# Fitting a minibinder to HypA

How do you cover a greasy patch of protein when its rim is charged? Nonpolar side chains gain by leaving water, while charged ones pay for it unless they find a partner. That is the problem posed by our site on the hydrogenase maturation factor HypA from Albidiferax ferrireducens. Every structure and outcome here is computed, and none has been checked by experiment.

Here is the target: MHEMSLAEGVLQLIEDAARKDHFAKVTTVWLEIGQLSGVEPEAMVFCFDAVTRDSVAQGARLEIMTLPGTAWCMACAETVPMAEVFGQCPQCGGYQLQVTGGTEMRVKELEVE

And here is our starting minibinder, 72 residues long: SDFFDFDFDDDDDDDDVELTEEDLKFIKSFFKRFREKMANSKNPEKYERLYRRLKRELIRYLKRKAREEQQQ

Here is the predicted structure of the unmutated complex.
């Protein structure tokens, strides 16, 4: 899963929305990127510029919001923050964690003309 | 300056597709902006790794798009 392929997916969503809602230009794209998604936000900025060349989203501002990673710690029996995949529980230092959030990337909002 | 001496043809299985002059200009502009952000960074090793990954991804993407246009 690479940022270039993800950026292509974002453009596809934008183009689908443009057909349905009949807009011709996007001025801002708001992305949410989970800490545990494996997606580097700075890479997305560059890949988005490449992919959106000659599209309705060319030149659009890309605003990225980072979503926190969370996991259920089986030993502590509670949800804990998790900043990296394969990390340790911050409470007990254990590895018995089930990720519960922060794994996705999604388009939050489009600003259009 | 070494970012502008971009050589992308080694170890690439997609060598049968030529990038256009416009694609090459885009690549140079793209990485000029990347260099500007890297110069302001506290973590140059992270940016060097990111640069190498982005270089491969961008070249593959542009060659794929060029191949698709040739086969229309």
């Amino acid at each position: 899963m690479h940022e270039m392929s993800l950026a292509e997916g974002v453009l596809q969503l934008i183009e689908d929305a443009a057909r349905k809602d009949h807009f011709a230009k996007v001025t801002t794209v708001w992305l949410e990127i989970g800490q545990l998604s494996g997606v580097e936000p700075e890479a997305m900025v560059f890949c988005f510029d490449a992919v959106t060349r000659d599209s309705v989203a060319q030149g659009a501002r890309l605003e990225i919001m980072t979503l926190p990673g969370t996991a259920w710690c089986m030993a502590c029996a509670e949800t804990v923050p998790m900043a990296e995949v394969f990390g340790q529980c911050p409470q007990c230092g254990g590895y018995q964690l089930q990720v519960t959030g922060g794994t996705e990337m999604r388009v939050k909002e489009l600003e259009v003309e | 300056s070494d970012f502008f001496d971009f050589d992308f043809d080694d170890d690439d299985d997609d060598d049968d597709v030529e990038l256009t002059e416009e694609d090459l200009k885009f690549i140079k502009s793209f990485f000029k902006r990347f260099r500007e952000k890297m110069a302001n960074s506290k973590n140059p090793e992270k940016y060097e790794r990111l640069y190498r990954r982005l270089k491969r991804e961008l070249i593959r993407y542009l060659k794929r798009k060029a191949r698709e246009e040739q086969q229309q």

On the target, Met4, Ala43, Phe46, Ala50 and Val51 form the patch, with Glu3, Glu8, Glu40, Glu42, Asp49 and Arg53 around it. The binder meets them with its second and third helices. We compare each mutant with the reference, meaning the best design so far, and edits are always to the binder.

## The nonpolar patch and its borders

We begin with Leu54 to Tyr and Arg64 to Lys. Introduced into the reference, they produce a large loss in predicted binding. Leu54 rests against target Ala43 and Phe46, and Arg64 forms a salt bridge with target Glu8. The mutant cannot be placed reliably on the target. Since lysine keeps the charge, we might suspect the bulky tyrosine, but the edits are not separated.

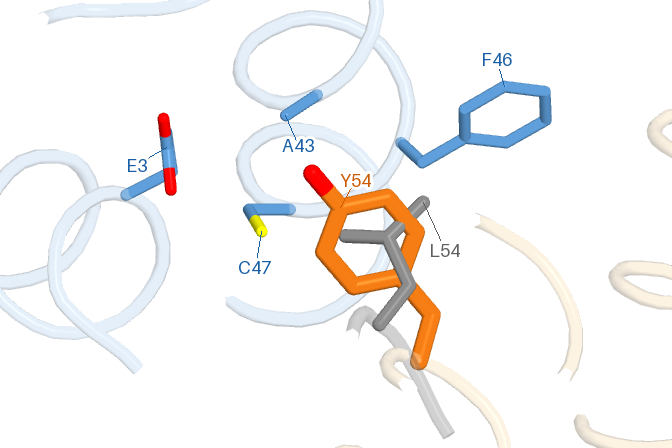
Leu54 to Tyr near target Ala43, Phe46 and Cys47, with the old side chain gray, the new one orange and target residues blue. Dashes in these pictures mark polar contacts in a single prediction; the description keeps to bonds found in a majority of the models.

For Phe26 to Val, Arg33 to Lys and Leu58 to Glu, predicted affinity is sharply diminished. In the reference, Phe26 covers target Ala50 and Arg53, Arg33 pairs with target Asp49, and Leu58 meets target Met4. No trustworthy complex emerges for the mutant. Smaller nonpolar coverage and a charge beside methionine could both contribute.

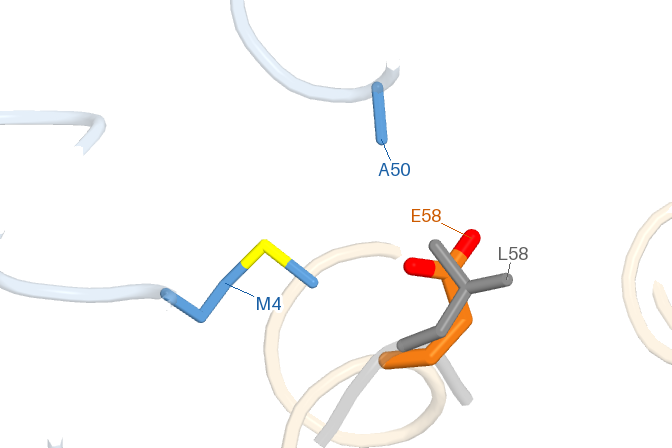
Leu58 to Glu, with target Met4 and Ala50.

The computed verdict on Glu57 to Asp is essentially unchanged binding. Glutamate lies against target His2 and Met4, hydrogen bonding to the histidine and the Met4 backbone, close to the like charge of target Glu3. Aspartate, a carbon shorter, instead touches target Met1 and bonds to its backbone. The trade seems even, and we keep glutamate.

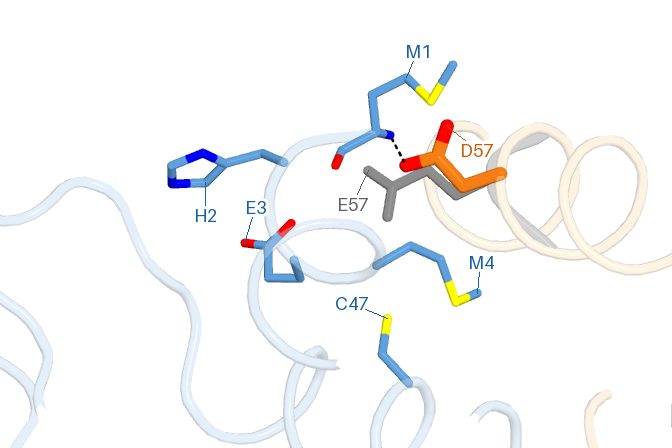
Glu57 to Asp, with target Met1, His2, Glu3 and Met4.

Set Phe34 to Gln, Leu50 to Lys and Leu54 to Val against the reference, and the predicted advantage goes heavily to the reference. Phe34 and Leu54 both contact target Phe46, while Leu50 lies on target Glu40 and Ala43. The mutant has no dependable binding mode, perhaps because the edits together remove too much nonpolar surface.

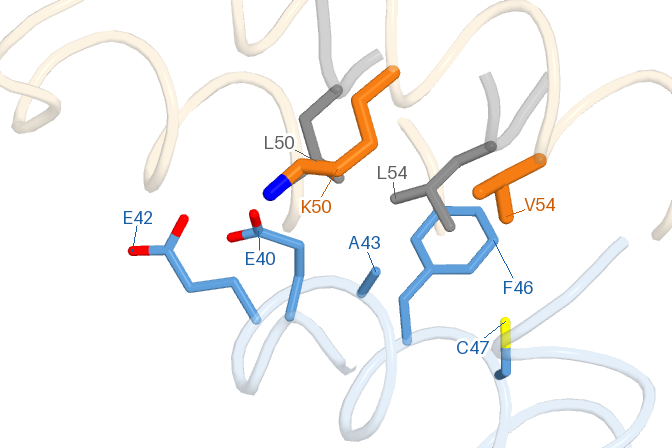
Leu50 to Lys and Leu54 to Val, with target Glu40, Ala43 and Phe46.

When Gln70 to Ala is modelled, the complex is essentially unaffected. Near the end of the third helix, neither side chain makes lasting contact with the target, which probably explains the indifference. The starting design remains our reference.

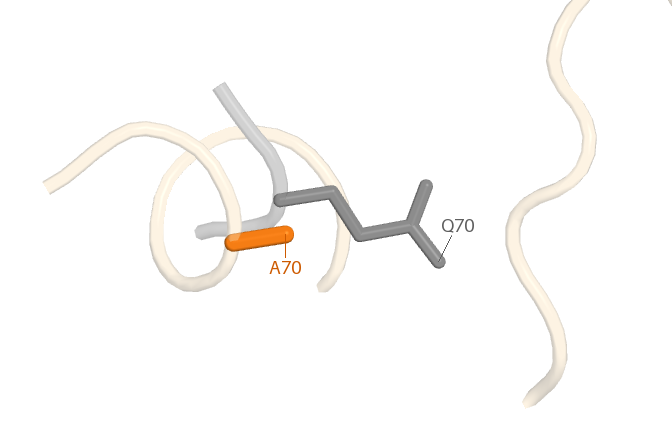
Gln70 to Ala, with no target residue near enough to draw.

Introduced together, Phe26 to Lys, Phe30 to Met and Phe34 to Leu produce a loss in predicted binding. Met30 and Leu34 still reach target Phe46, as the rings did, and Met30 adds target Ala50. Binder Phe31 and Leu58 also join in on Phe46. But Lys26 leaves Ala50 and only grazes target Arg53, binder Asp23 loses its salt bridge to that arginine, and binder Lys37 leaves Phe46. Apparently the new packing does not repay these losses.

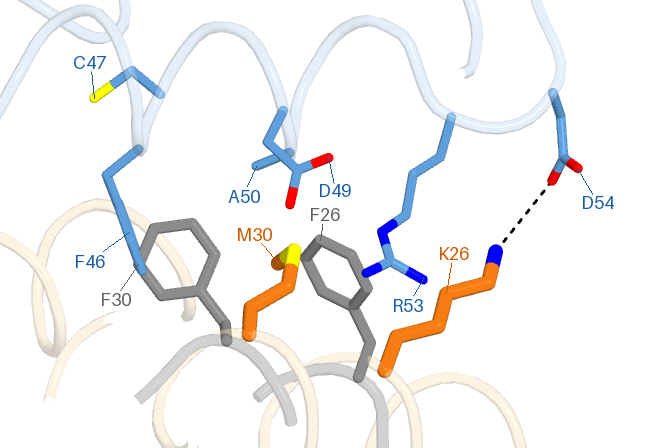
Phe30 to Met and Phe26 to Lys, with target Phe46, Asp49, Ala50 and Arg53.

## The third helix and the target's amino terminus

For Leu58 to Arg, expected affinity falls far below the reference. Leucine sits against target Met4, and with arginine there is no convincing placement. This edit stands alone, so we can blame the position. The likely cost is forcing a long, charged group into a nonpolar contact.

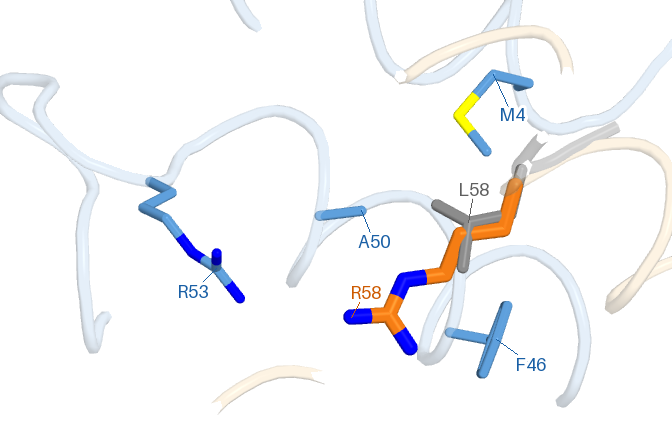
Leu58 to Arg, with target Met4, Phe46, Ala50 and Arg53.

The verdict on Glu57 to Arg is reduced predicted binding. You might expect a positive charge to suit nearby target Glu3, yet the mutant's position on the target becomes uncertain. Glutamate and aspartate both make backbone hydrogen bonds in this design, to target Met4 and Met1 respectively. Arginine's side chain cannot accept such bonds, which may matter more than charge.

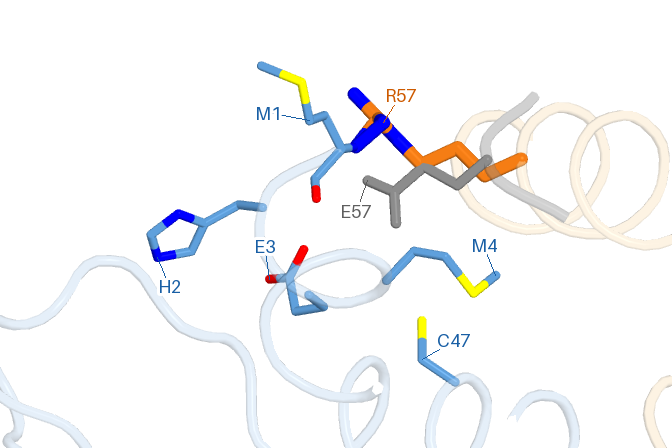
Glu57 to Arg, with target His2, Glu3 and Met4.

Leu50 to Met versus the reference is a predicted tie. Methionine keeps the contact with target Ala43 and exchanges target Glu40 for Glu42. A flexible nonpolar chain of similar size seems acceptable, though we stay with leucine.

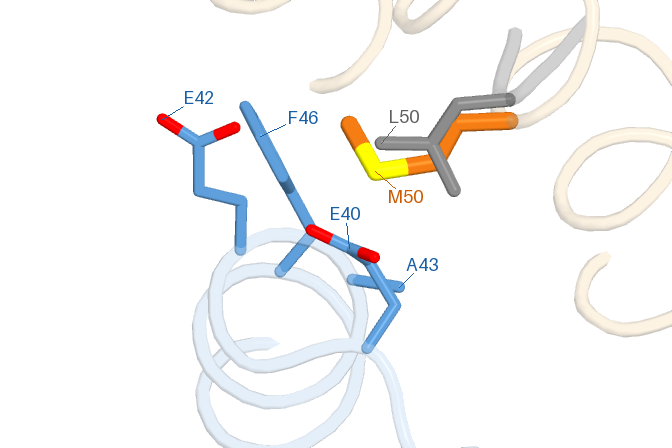
Leu50 to Met, with target Glu40, Glu42 and Ala43.

When Leu58 to Val and Leu62 to Glu are modelled, the complex is destabilized. Leu58 contacts target Met4, whereas Leu62 merely brushes target Arg53. The mutant's arrangement is too uncertain to read. Valine may fall short of Met4, and it favors helices less than leucine does, but the new glutamate could share the blame.

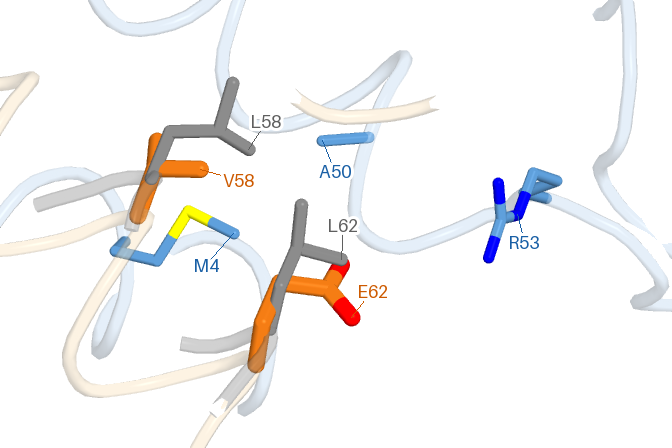
Leu58 to Val and Leu62 to Glu, with target Met4, Ala50 and Arg53.

Placed in the reference, Phe26 to Leu and Tyr61 to Leu produce a loss in computed binding. Phe26 covers target Ala50 and Arg53, and Tyr61 spans target Met4, Glu8 and Val51. With both rings gone, no reliable fit appears. Leucine is greasy too, so size or shape probably matters at one or both positions.

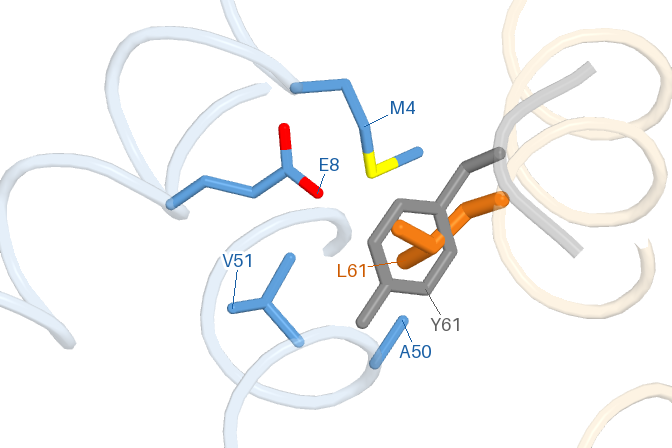
Tyr61 to Leu, with target Met4, Glu8 and Val51.

Now take the binder's own Arg53 to Asn: predicted affinity is about retained. Its salt bridge with target Glu3 gives way to contact with target Met1. Either the bridge is worth little, as is common for exposed ion pairs, or the new contact compensates. We still have our original reference.

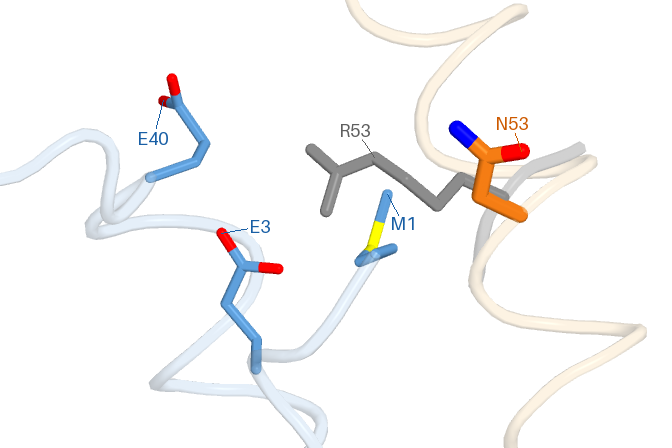
Binder Arg53 to Asn, with target Met1, Glu3 and Glu40.

## Along the target's Phe46 helix

The verdict on Asp13 to Glu with Phe30 to Lys is improved predicted binding, and this mutant becomes the reference. Position 13, in a loop, has no persistent target contact either way. Phe30 lies on target Phe46; Lys30 keeps that contact, and also leans on target Asp49 and forms a salt bridge with it. Lysine offers a hydrocarbon stem for the ring and a charged tip for the acid, making it the likelier cause, though it is never tested alone.

The neighbors adjust as well. Binder Phe31 and Leu58 take up contact with Phe46 as binder Phe34 and Lys37 give it up, and binder Arg33 loses its bridge to Asp49.

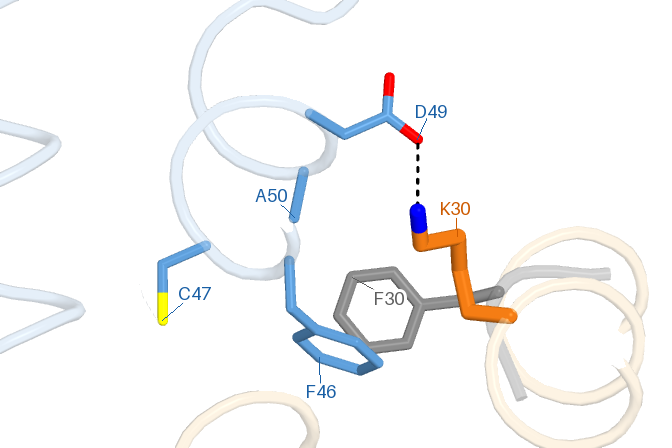
Phe30 to Lys, with target Phe46, Asp49 and Ala50.

Compare Glu22 to Tyr and Asp23 to Asn with this reference, and the reference holds a large predicted advantage. Asp23 forms a salt bridge with target Arg53, which Glu22 just skims. The mutant finds no credible placement. Removing both negative charges beside that arginine is a plausible cause, as is the added bulk of tyrosine.

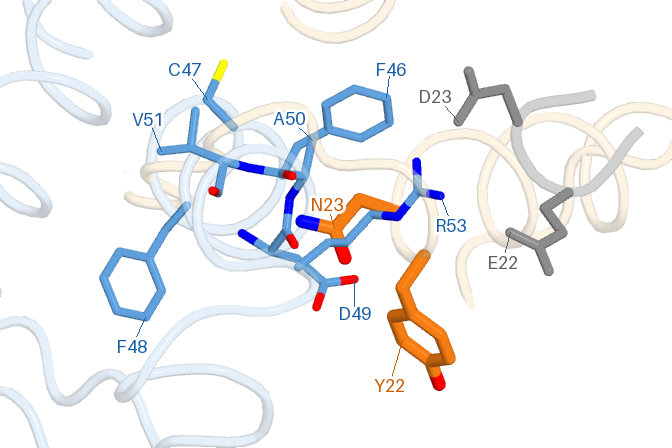
Asp23 to Asn and Glu22 to Tyr, overlaid on the earlier design's pose, with target Asp49, Ala50 and Arg53.

When Leu54 to Phe is modelled, the complex is strongly destabilized. Leucine touches target Ala43 and Phe46, but phenylalanine keeps only Phe46. Further along, binder Glu57 and Leu58 lose their packing against target Met4, and Glu57 moves away from target Glu3. The ring seems to act as a wedge, lifting the helix. More hydrophobic surface is little use if it does not fit.

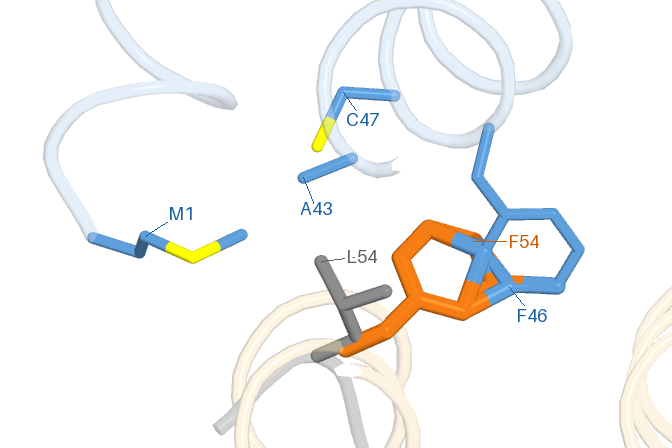
Leu54 to Phe, with target Ala43, Phe46 and Cys47.

Introduced into the reference, Leu50 to Tyr and binder Arg53 to Lys produce a large loss in predicted binding. By now Leu50 only lightly touches target Glu42 and Ala43, while the arginine pairs with target Glu3. The mutant's contacts cannot be assigned with confidence. Because asparagine is tolerated at 53 in the starting design, crowding by tyrosine is the more tempting explanation, but it is unproven.

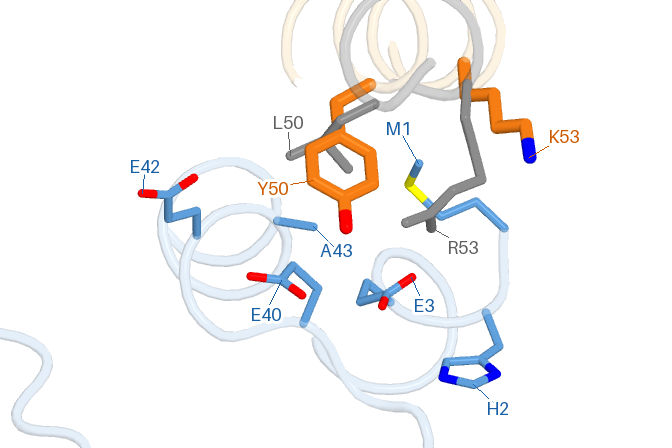
Leu50 to Tyr and binder Arg53 to Lys, with target Glu3, Glu40, Glu42 and Ala43.

For Phe26 to Tyr, predicted affinity improves, and we carry the edit forward. The ring still covers target Ala50 and Arg53, and the residue now hydrogen bonds to target Asp49 and the Ala50 backbone. Binder Lys30 stops packing against Asp49 but keeps its salt bridge. The only chemical difference is a hydroxyl, which appears to find polar partners while preserving the ring's fit.

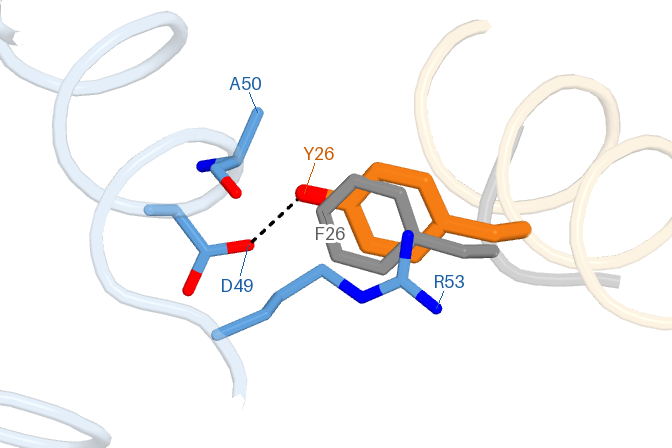
Phe26 to Tyr, with target Asp49, Ala50 and Arg53.

The computed verdict on Pro44 to Arg with Glu57 to Asp is roughly unchanged binding, and neither edit is kept. Position 44 has no steady hold on the target in either form. Asp57 gives up glutamate's hydrogen bonds to target His2 and Met4, and only brushes target Met1 and Met4. Those bonds look dispensable here, so the earlier loss with Arg57 may owe more to its size or charge.

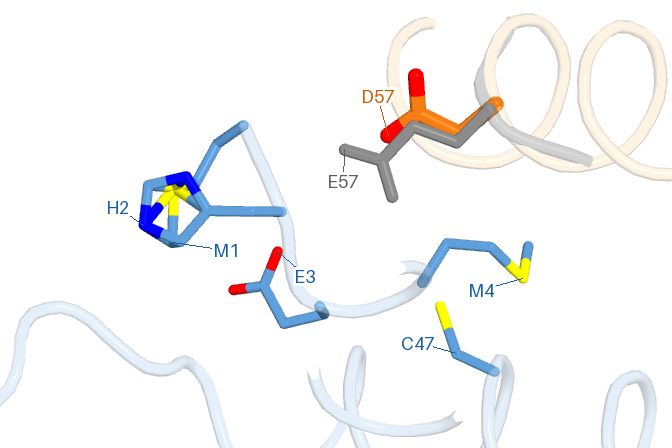
Glu57 to Asp, with target Met1, His2 and Met4.

Set Phe31 to Met, Met38 to Gly and Tyr51 to Phe against the reference, and the predicted advantage goes to the mutant, so we keep all three. Met31 takes over the ring's contact with target Phe46, while positions 38 and 51 make no sustained target contact before or after. Elsewhere, binder Lys30 gains a hydrogen bond to the Phe46 backbone, and binder Lys46 a salt bridge to target Glu42.

Against that, binder Asp23 loses its bridge to target Arg53, and Tyr26 loses the hydrogen bonds we just discussed. These mixed changes do not clearly explain the gain, and no single edit can claim it.

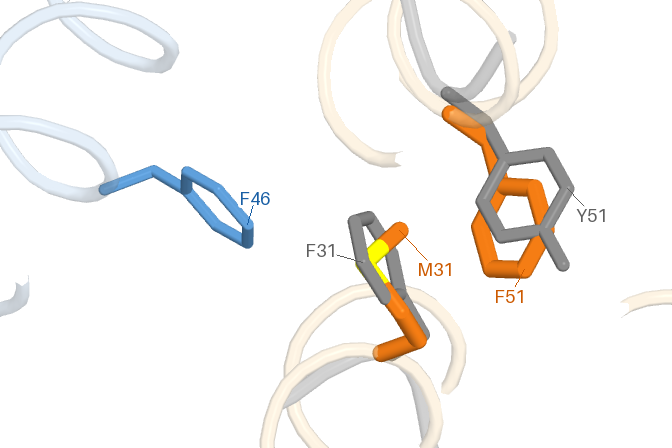
Phe31 to Met and Tyr51 to Phe, with target Phe46.

## The interface as a whole

That mutant is our best design, with a confidently modelled interface and predicted binding far better than at the start. It carries Asp13 to Glu, Phe26 to Tyr, Phe30 to Lys, Phe31 to Met, Met38 to Gly and Tyr51 to Phe.

Here is its sequence: SDFFDFDFDDDDEDDDVELTEEDLKYIKSKMKRFREKGANSKNPEKYERLFRRLKRELIRYLKRKAREEQQQ

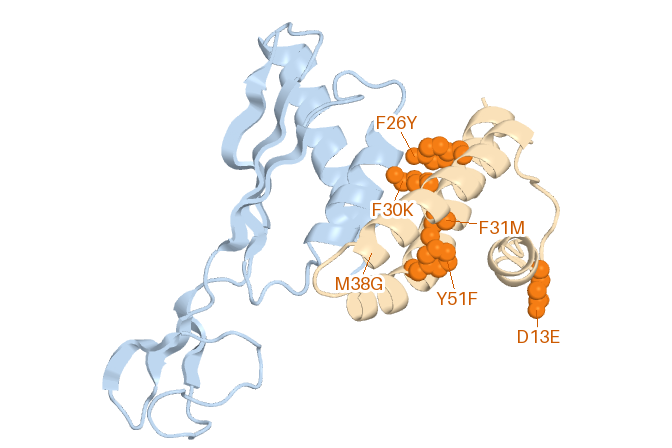
The whole final complex, with the target pale blue, the binder pale orange and side chains that differ from the start as orange spheres.

So what does HypA want? The predictions favor a closely fitted nonpolar center. Binder Met31, Phe34, Leu54 and Leu58 surround target Phe46 in the final model, while Leu58 and Tyr61 cover target Met4. Leucine is the favored choice at both 54 and 58, where every mutant carrying a replacement fares worse.

At the border, they favor side chains that are partly nonpolar and partly polar: tyrosine at 26 against target Arg53, and probably lysine at 30, crossing target Phe46 to reach Asp49. Farther out, binder Lys46, Arg53 and Arg64 offer positive charges to the target's glutamates, although 53 also tolerates asparagine. Position 57 accepts either acid, and position 50 leucine or methionine.

The clearest things to avoid, by these predictions, are an aromatic ring at 54, a charge at 58 and arginine at 57. With less certainty, because the edits come in groups, they also discourage a bulky or charged residue at 50, removing the rings at 26 and 61, and neutralizing the acids at 22 and 23.